A binder for this site on the HPt domain-containing protein has to cover a largely nonpolar patch of helical surface while accommodating the acidic and polar side chains along its rim. Burying the methionine, leucine and phenylalanine side chains of the patch is generally favorable, but stripping water from a nearby carboxylate or amide is costly unless it receives a new partner.

The target sequence is: MSDGEAFDLPENASEYVDVETFEQILEMDDGDPEREFSRGLVIGFFEQAESTFDEMDGSIHKKDLAQLSSLGHFLKGSSATLGLFRVRDTCEKIQHLGALKDESGNLDIKEEEALRKITKLLPKMKQDYKAAEDWLKVFFEVEDEENDEPDDPKPLRAEPKAT

The starting binder, a helical miniprotein of 87 residues, is: GHEVESPNETALFMRLIEEAKQAVKELLEASDDFEEIGKQLLEKAEQLVEENKGKIPEERHVEAKREGLRRMMLRLAEKEKEARENQ

Backbone model:
């Protein structure tokens, strides 16, 4: 079973993305060999996701559950559009927990339990995101400048936006 | 609800992609006339981009976004047409 032959996807595509959903995005390129459109969308998503993760970390420290729910809803939509189903599913859980519901959105829970569960979910989501990001970078041939020159004099080399 | 979401260009356009998918679904539910559906999808792609042009400040990317939405919507309609022919 070969997952990448229609669009030359890297191996094990279905472990990282919903292939049908992701291929809908690739069709927007209309044969562009550089994939300027889909690549730009995915690179923009990387920035959105990493900024959102930093905001979630900050909101956990502030115990701001309403903000966590909003951030989960925000990233859930973008993840779903690209087919990153594991990130999407965790974002949905965070959205519910931040609204003081259980992970399925059905039962009320207390603030302390919601915050504790979100604190455990965020590192797991970052791991799932990183795996998908690595897979996507292979497909789009995005080089990681940090691996080649760790002492880059410019602050643009993957500097975290954590505050 | 998206009151606290960042108003960045990427997140906005991903919402437009989802709106385009919904438009395809609605037109396919209302009709089997795939040539007319294709015509309406072209109009919808233009409408989605025009309604959000003030939120997308880079005009050069506006043209690419409209064309990308159009291609995606027509491909989704083509897949449904094939599925109905196989029923």
């Amino acid at each position: 079973m070969s997952d990448g032959e229609a669009f030359d996807l890297p191996e094990n595509a279905s472990e990282y993305v919903d292939v049908e959903t992701f291929e809908q995005i690739l069709e927007m390129d209309d044969g562009d060999p550089e994939r300027e459109f889909s690549r730009g969308l995915v690179i923009g998503f990387f920035e959105q996701a990493e900024s959102t993760f930093d905001e979630m970390d900050g909101s956990i420290h502030k115990k701001d559950l309403a903000q966590l729910s909003s951030l989960g809803h925000f990233l859930k939509g973008s993840s779903a559009t690209l087919g990153l189903f594991r990130v999407r599913d965790t974002c949905e859980k965070i959205q519910h927990l931040g609204a003081l519901k259980d992970e399925s959105g059905n039962l009320d829970i207390k603030e302390e339990e919601a915050l504790r569960k979100i604190t455990k979910l965020l590192p797991k989501m970052k791991q799932d995101y990183k795996a998908a990001e690595d897979w996507l970078k292979v497909f789009f041939e995005v080089e990681d400048e940090e691996n080649d020159e760790p002492d880059d004099p410019k602050p643009l080399r993957a500097e975290p936006k954590a505050t | 609800g998206h009151e606290v979401e960042s108003p960045n260009e990427t997140a906005l356009f991903m919402r437009l992609i989802e709106e385009a998918k919904q438009a395809v679904k609605e037109l396919l539910e209302a009709s089997d006339d795939f040539e007319e559906i294709g015509k309406q999808l072209l109009e919808k792609a233009e409408q989605l981009v025009e309604e959000n042009k003030g939120k997308i400040p880079e005009e050069r990317h506006v043209e690419a976004k409209r064309e990308g939405l159009r291609r995606m919507m027509l491909r989704l309609a083509e897949k449904e047409k094939e599925a109905r022919e196989n029923q």

All structures and binding outcomes described here are computed, and none has been measured. Each design is compared with the baseline, meaning the best binder up to that point, and substitutions are always in the binder.

The first design combines E to W at position 5 with G to A at position 68, and is predicted to bind far more weakly. In the starting binder, E5 lies in a loop with no stable partner, while G68 in helix 3 just grazes target M28. The variant cannot be placed reliably on the target, and this pair alone does not show which substitution is responsible.

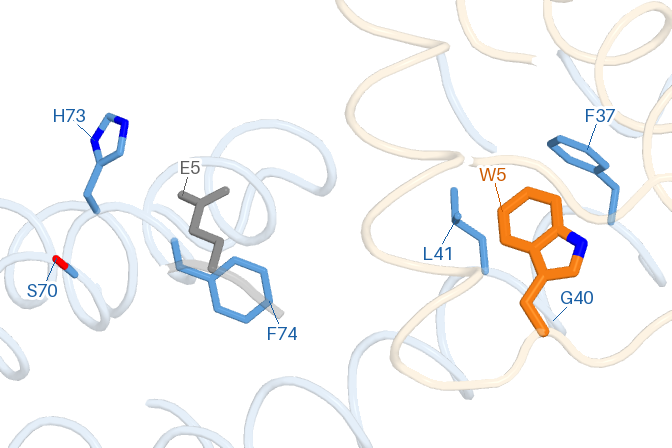
E to W at position 5 is overlaid on the baseline pose, with the old side chain gray, the new one orange and target residues, including F37, G40 and L41, blue. Each close-up shows one of several predicted models, with close polar atoms joined by dashes; a bond that most other predictions lack is treated as absent in the text.

Changing K to H at position 21 is expected to reduce affinity sharply. The lysine, in helix 1, hydrogen bonds to target Q24, whereas the histidine variant has no dependable binding mode. Histidine is shorter and mostly uncharged, so it may lack the reach or charge that suits this polar edge.

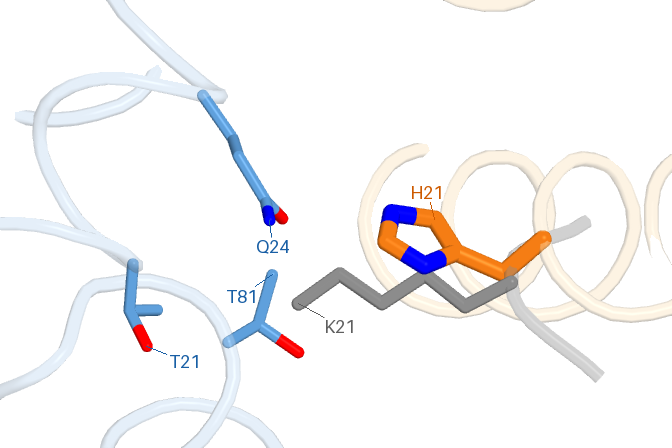
K to H at position 21 is shown with target T21, Q24 and T81.

On its own, G to A at position 68 is predicted to impair binding severely. One added methyl group is enough to leave the binder's placement uncertain. A likely reason is that glycine, having no side chain, lets helix 3 lie close against target M28.

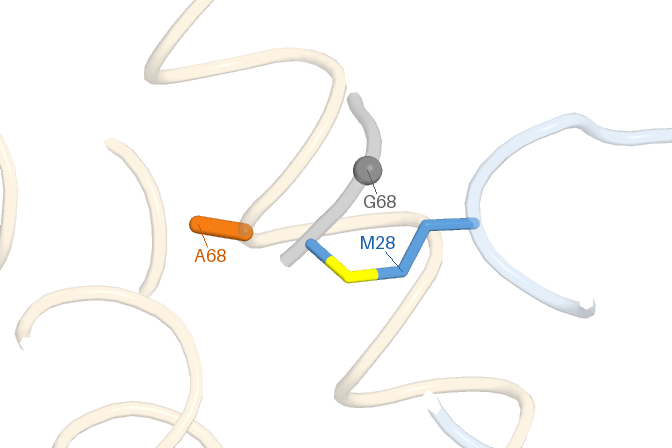
G to A at position 68 is overlaid on the baseline pose beside target M28.

Pairing A to F at position 11 with G to L at position 68 gives much weaker predicted binding. A11, in helix 1 of the baseline, rests against target F74, but no trustworthy complex emerges for the variant. Leucine could well crowd a spot where alanine is already disfavored, so the phenylalanine's effect is unknown.

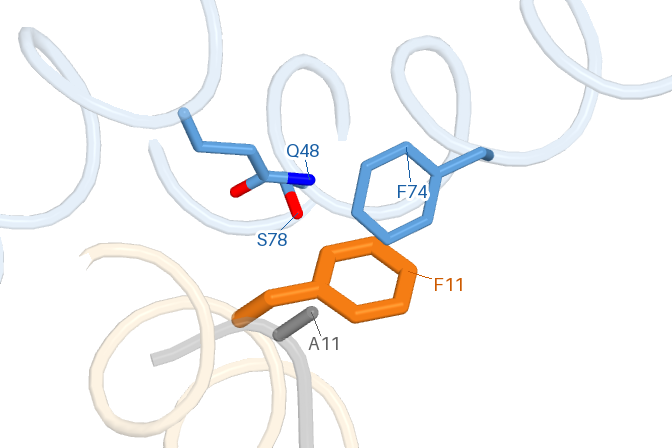
A to F at position 11 is overlaid on the baseline pose near target Q48, F74 and S78.

With R to I at position 71, affinity is expected to fall steeply. This helix 3 arginine forms a salt bridge with target D30 and a hydrogen bond to the backbone of target M28. An isoleucine side chain can do neither, which may be why the model finds no convincing fit.

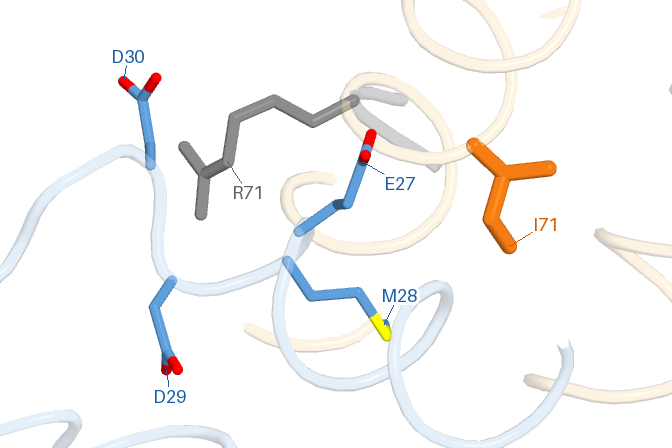
R to I at position 71 is overlaid on the baseline pose beside target E27, M28, D29 and D30.

A to W at position 11 is predicted to impair binding. Tryptophan lies against target F74 just as alanine does, so the contacts do not explain the loss, though the extra bulk finds no new partner.

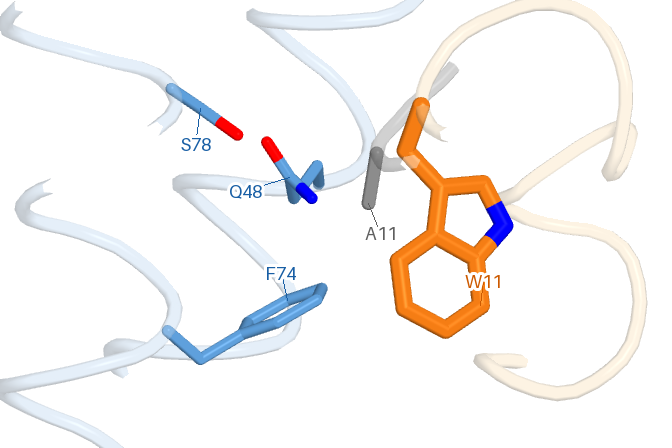
A to W at position 11 is shown with target Q48, F74 and S78.

A design with M to F at position 14 and A to K at position 64 is predicted to bind far more weakly. Binder M14, in helix 1, nestles among target L41, F45, S78, T81 and L82, while binder A64 in helix 3 skims target F37. The variant has no reliable placement. A rigid ring may fit the pocket poorly, or a charge may be unwelcome beside target F37; the effects cannot be separated.

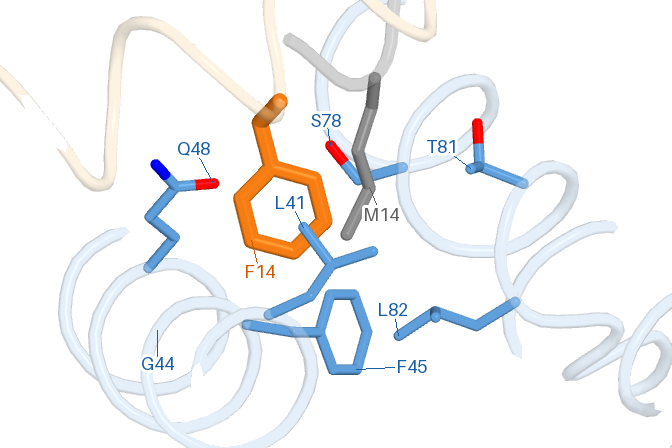
M to F at position 14 is shown among target residues including L41, F45, S78, T81 and L82.

M to R at position 14, together with G to A at position 68, is expected to reduce affinity greatly. Again the complex is poorly defined. Arginine would bring a charge into methionine's mostly nonpolar pocket, but A68 causes a large loss by itself, so this says little about position 14.

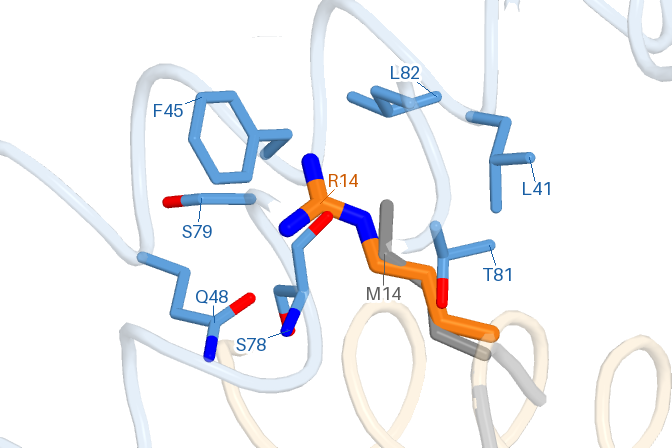
M to R at position 14 is overlaid on the baseline pose near target L41, F45, T81 and L82.

Taken alone, E to W at position 5 is predicted to improve binding. Where glutamate has no lasting contact, tryptophan lies against target F37, G40 and L41. Its broad ring plausibly covers the nonpolar surface left open by the target's glycine. Elsewhere, binder I17 gains contact with target F37, while binder A11 leaves target F74. The earlier loss with W5 therefore seems to come from A68. This design becomes the baseline.

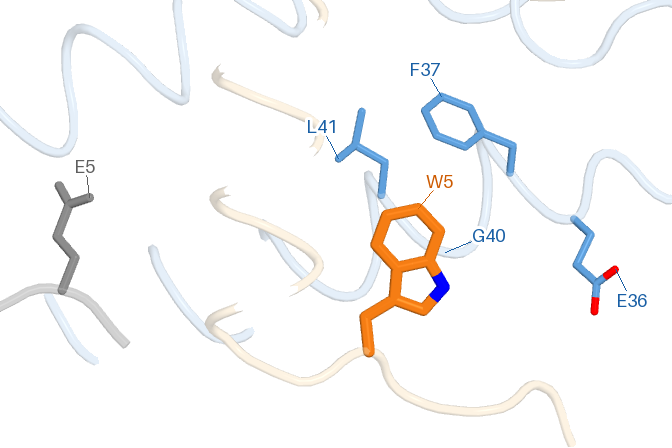
E to W at position 5 is shown in the variant's pose with target E36, F37, G40 and L41.

G to Q at position 68 with L to M at position 76 is predicted to weaken binding greatly. Glutamine presses on target M28, which glycine only brushes, and position 76 in helix 3 stays in marginal contact with target Q24. Binder M72, however, loses its packing against target Q24 and E27. This fits the idea that a side chain at 68 holds the helix away, although M76 may contribute.

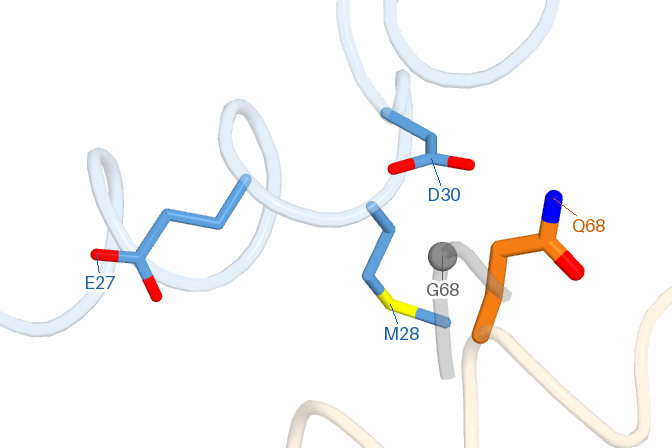
G to Q at position 68 is shown with target E27, M28 and D30.

Combining R to G at position 75 with L to N at position 76 is expected to reduce affinity drastically. The baseline's R75 makes a salt bridge with target E27, and its L76 lightly meets target Q24. No credible complex is found for the variant. The missing charge may matter, and glycine and asparagine could also destabilize helix 3, since both are poor helix formers.

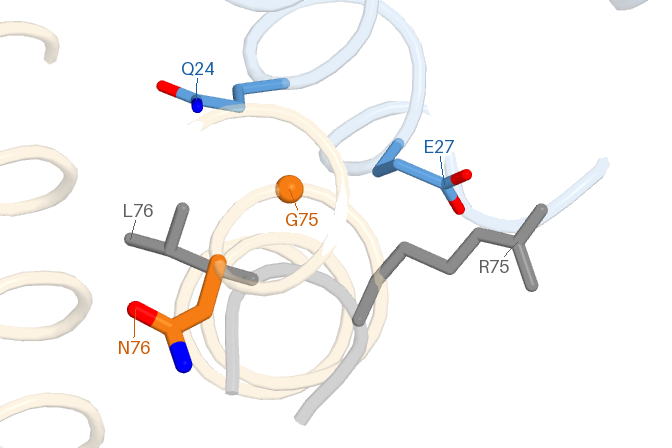
R to G at position 75 and L to N at position 76 are overlaid on the baseline pose beside target Q24 and E27.

The design carrying F to L at position 13 and E to S at position 18 is predicted to bind more weakly. Both helix 1 side chains shrink. Leucine only grazes target F37 and L41, where phenylalanine sits against F37, and serine loses glutamate's hydrogen bond to target T81. Either loss could account for the result.

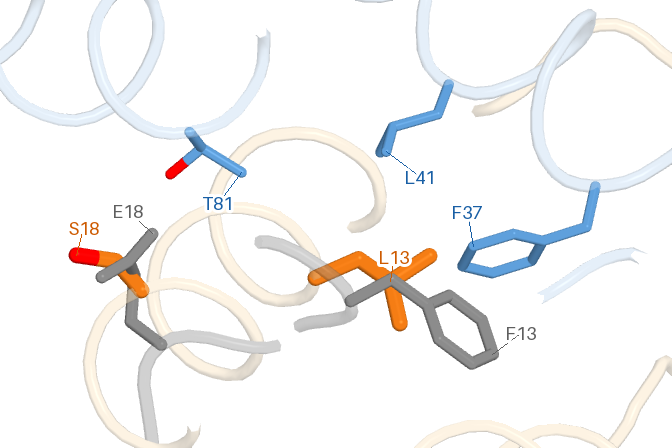
F to L at position 13 and E to S at position 18 are shown with target F37, L41 and T81.

E to L at position 3 is expected to reduce affinity. The loop glutamate has no regular partner, whereas leucine contacts target E36 and F37 and hydrogen bonds to E36 through its backbone. Meanwhile binder I17, L69 and M72 lose contact with target F37, M28 and E27, respectively. The loop may gain its hold at the expense of the helices.

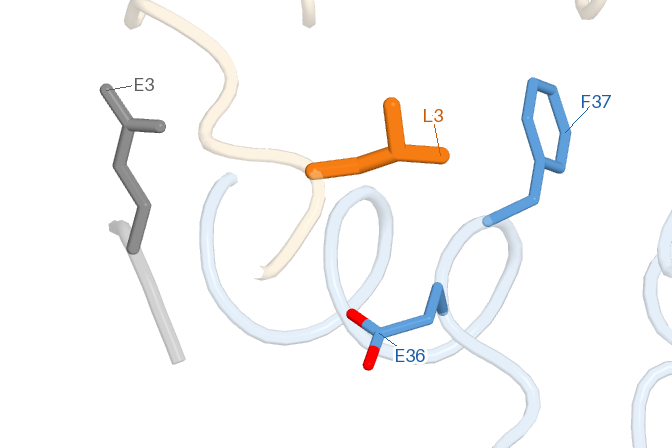
E to L at position 3 is shown in the variant's pose with target E36 and F37.

K to R at position 21 with L to I at position 76 is predicted to improve binding greatly. Arginine keeps the hydrogen bond to target Q24 and also bonds to the backbone of target T21 and T81, probably because its guanidinium group can donate in several directions. Isoleucine settles against target Q24, which leucine hardly reaches, and binder R75 gains salt bridges with target E20 and E23. Neither substitution is tested alone, and both pass into the new baseline.

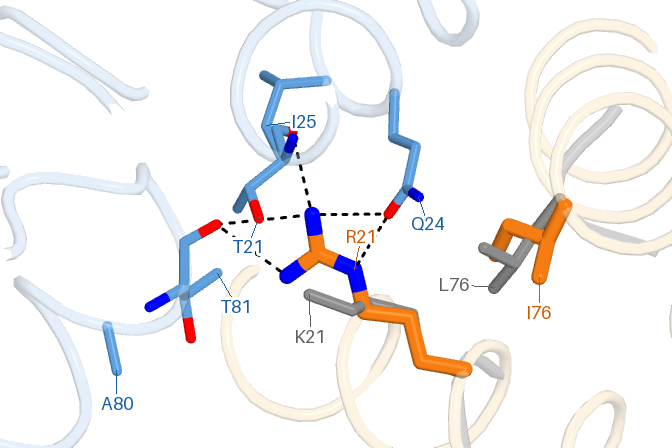
K to R at position 21 and L to I at position 76 are shown with target T21, Q24, I25, A80 and T81.

W to L at position 5 plus R to Q at position 21 brings a large drop in expected affinity. Neither new residue holds a contact, so both the tryptophan's nonpolar packing and the arginine's hydrogen bonds disappear. The binder shifts, and its E18 loses the bond to target T81. Shorter side chains seem unable to span these gaps, though their shares of the loss are unknown.

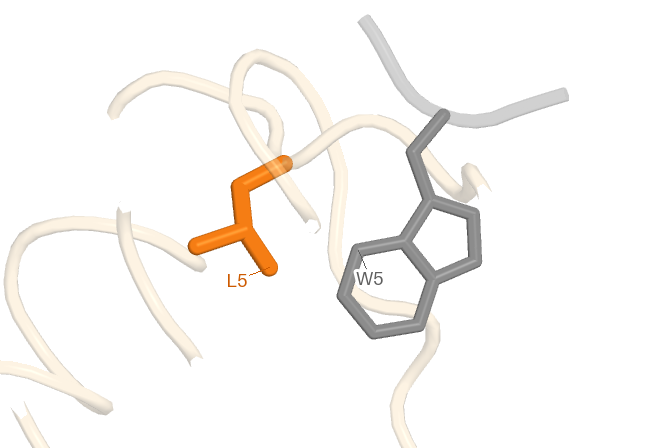
W to L at position 5 is shown in the variant's pose, with no target residue near enough to draw.

With K to L at position 65, the design is predicted to bind more tightly. Both side chains reach from helix 3 to target F37, but leucine presumably suits the aromatic ring better because it brings no charge. Binder W5 also gains a hydrogen bond to the backbone of target F37, and binder R60 a salt bridge with target E36, while binder H2 lets go of target R39. L65 joins the baseline.

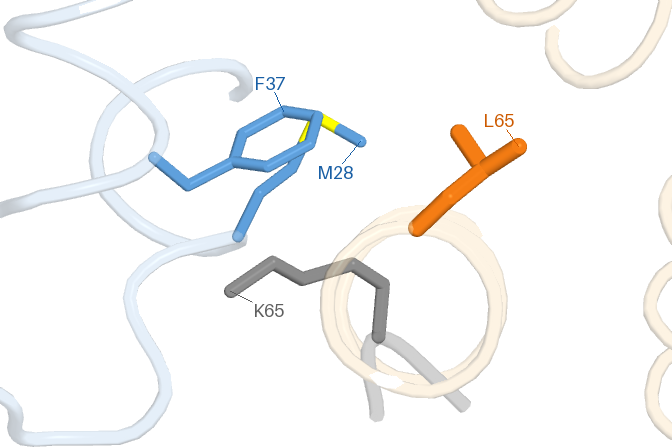
K to L at position 65 is shown with target M28 and F37.

E to L at position 3 and E to R at position 67 together leave predicted binding about the same. Leucine again engages target E36, and the helix 3 substitution removes a negative charge near target D30, though arginine scarcely reaches that residue. Binder R60 and R71 lose their salt bridges to target E36 and D30, respectively, so gains and losses may cancel. The baseline is retained.

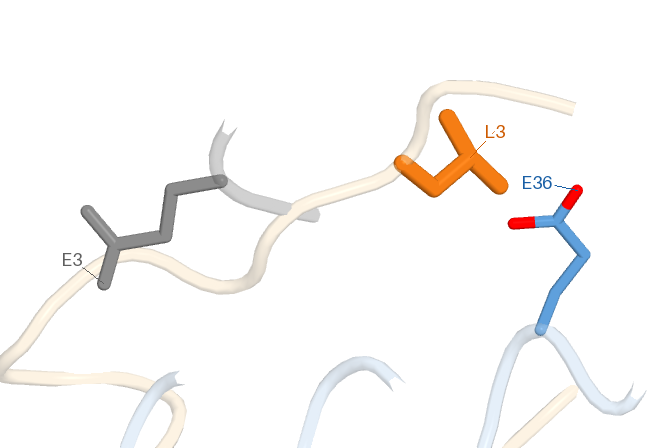
E to L at position 3 is shown in the variant's pose beside target E36.

G to S at position 1 with E to A at position 18 is expected to leave affinity essentially unchanged. Serine brushes target E36 from a previously unengaged loop position, and alanine gives up the hydrogen bond to target T81. That bond appears dispensable, although new contacts, including a salt bridge from binder R75 to target E27, may compensate. Neither substitution is kept.

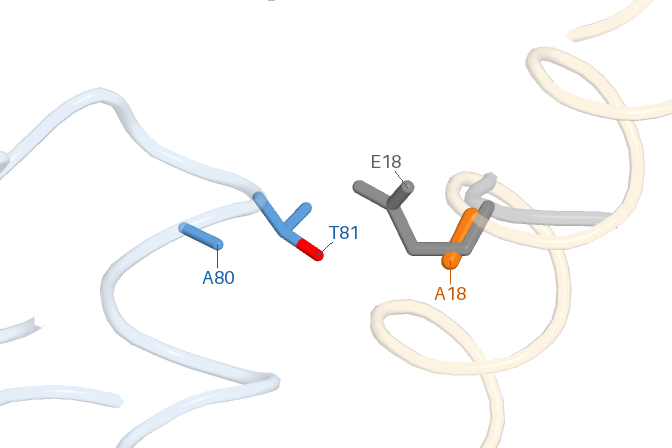
E to A at position 18 is shown with target A80 and T81.

The best design overall carries E to W at position 5, K to R at position 21, K to L at position 65 and L to I at position 76. It is predicted to bind far more tightly than the starting binder, with a confidently modelled interface.

Its sequence is: GHEVWSPNETALFMRLIEEARQAVKELLEASDDFEEIGKQLLEKAEQLVEENKGKIPEERHVEALREGLRRMMLRIAEKEKEARENQ

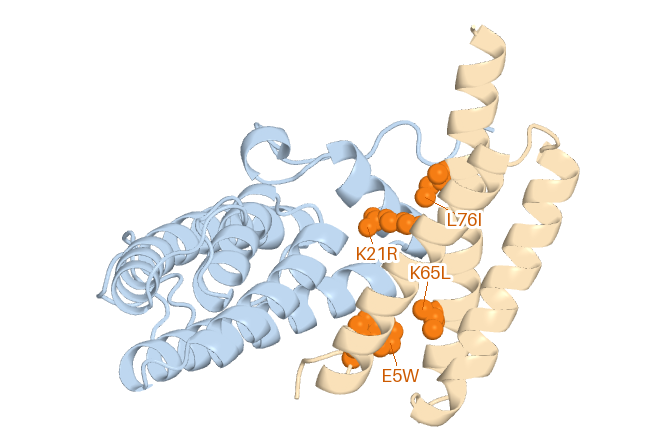
The final complex is shown with the target pale blue, the binder pale orange and the side chains that differ from the start as orange spheres.

The predictions favor a binder that covers the target's nonpolar patch with tryptophan at position 5 and leucine at 65, each supported by a single substitution, alongside F13 on target F37. Binder M14 fills the pocket by target F45 and L82, and binder I17, L69 and M72 surround target M28, though none of these is tested alone. At the rim, the predictions favor long, positively charged hydrogen bond donors: arginine at 71 for target E27 and D30, probably arginine at 75, and arginine at 21, whose benefit is seen together with isoleucine at 76 beside target Q24.

They also favor keeping glycine at binder position 68 and a small residue at 11, while position 18 appears more tolerant. The changes to avoid are adding bulk where helix 3 approaches target M28, shortening the basic side chains at the rim, and gaining loop contacts at the cost of helix packing.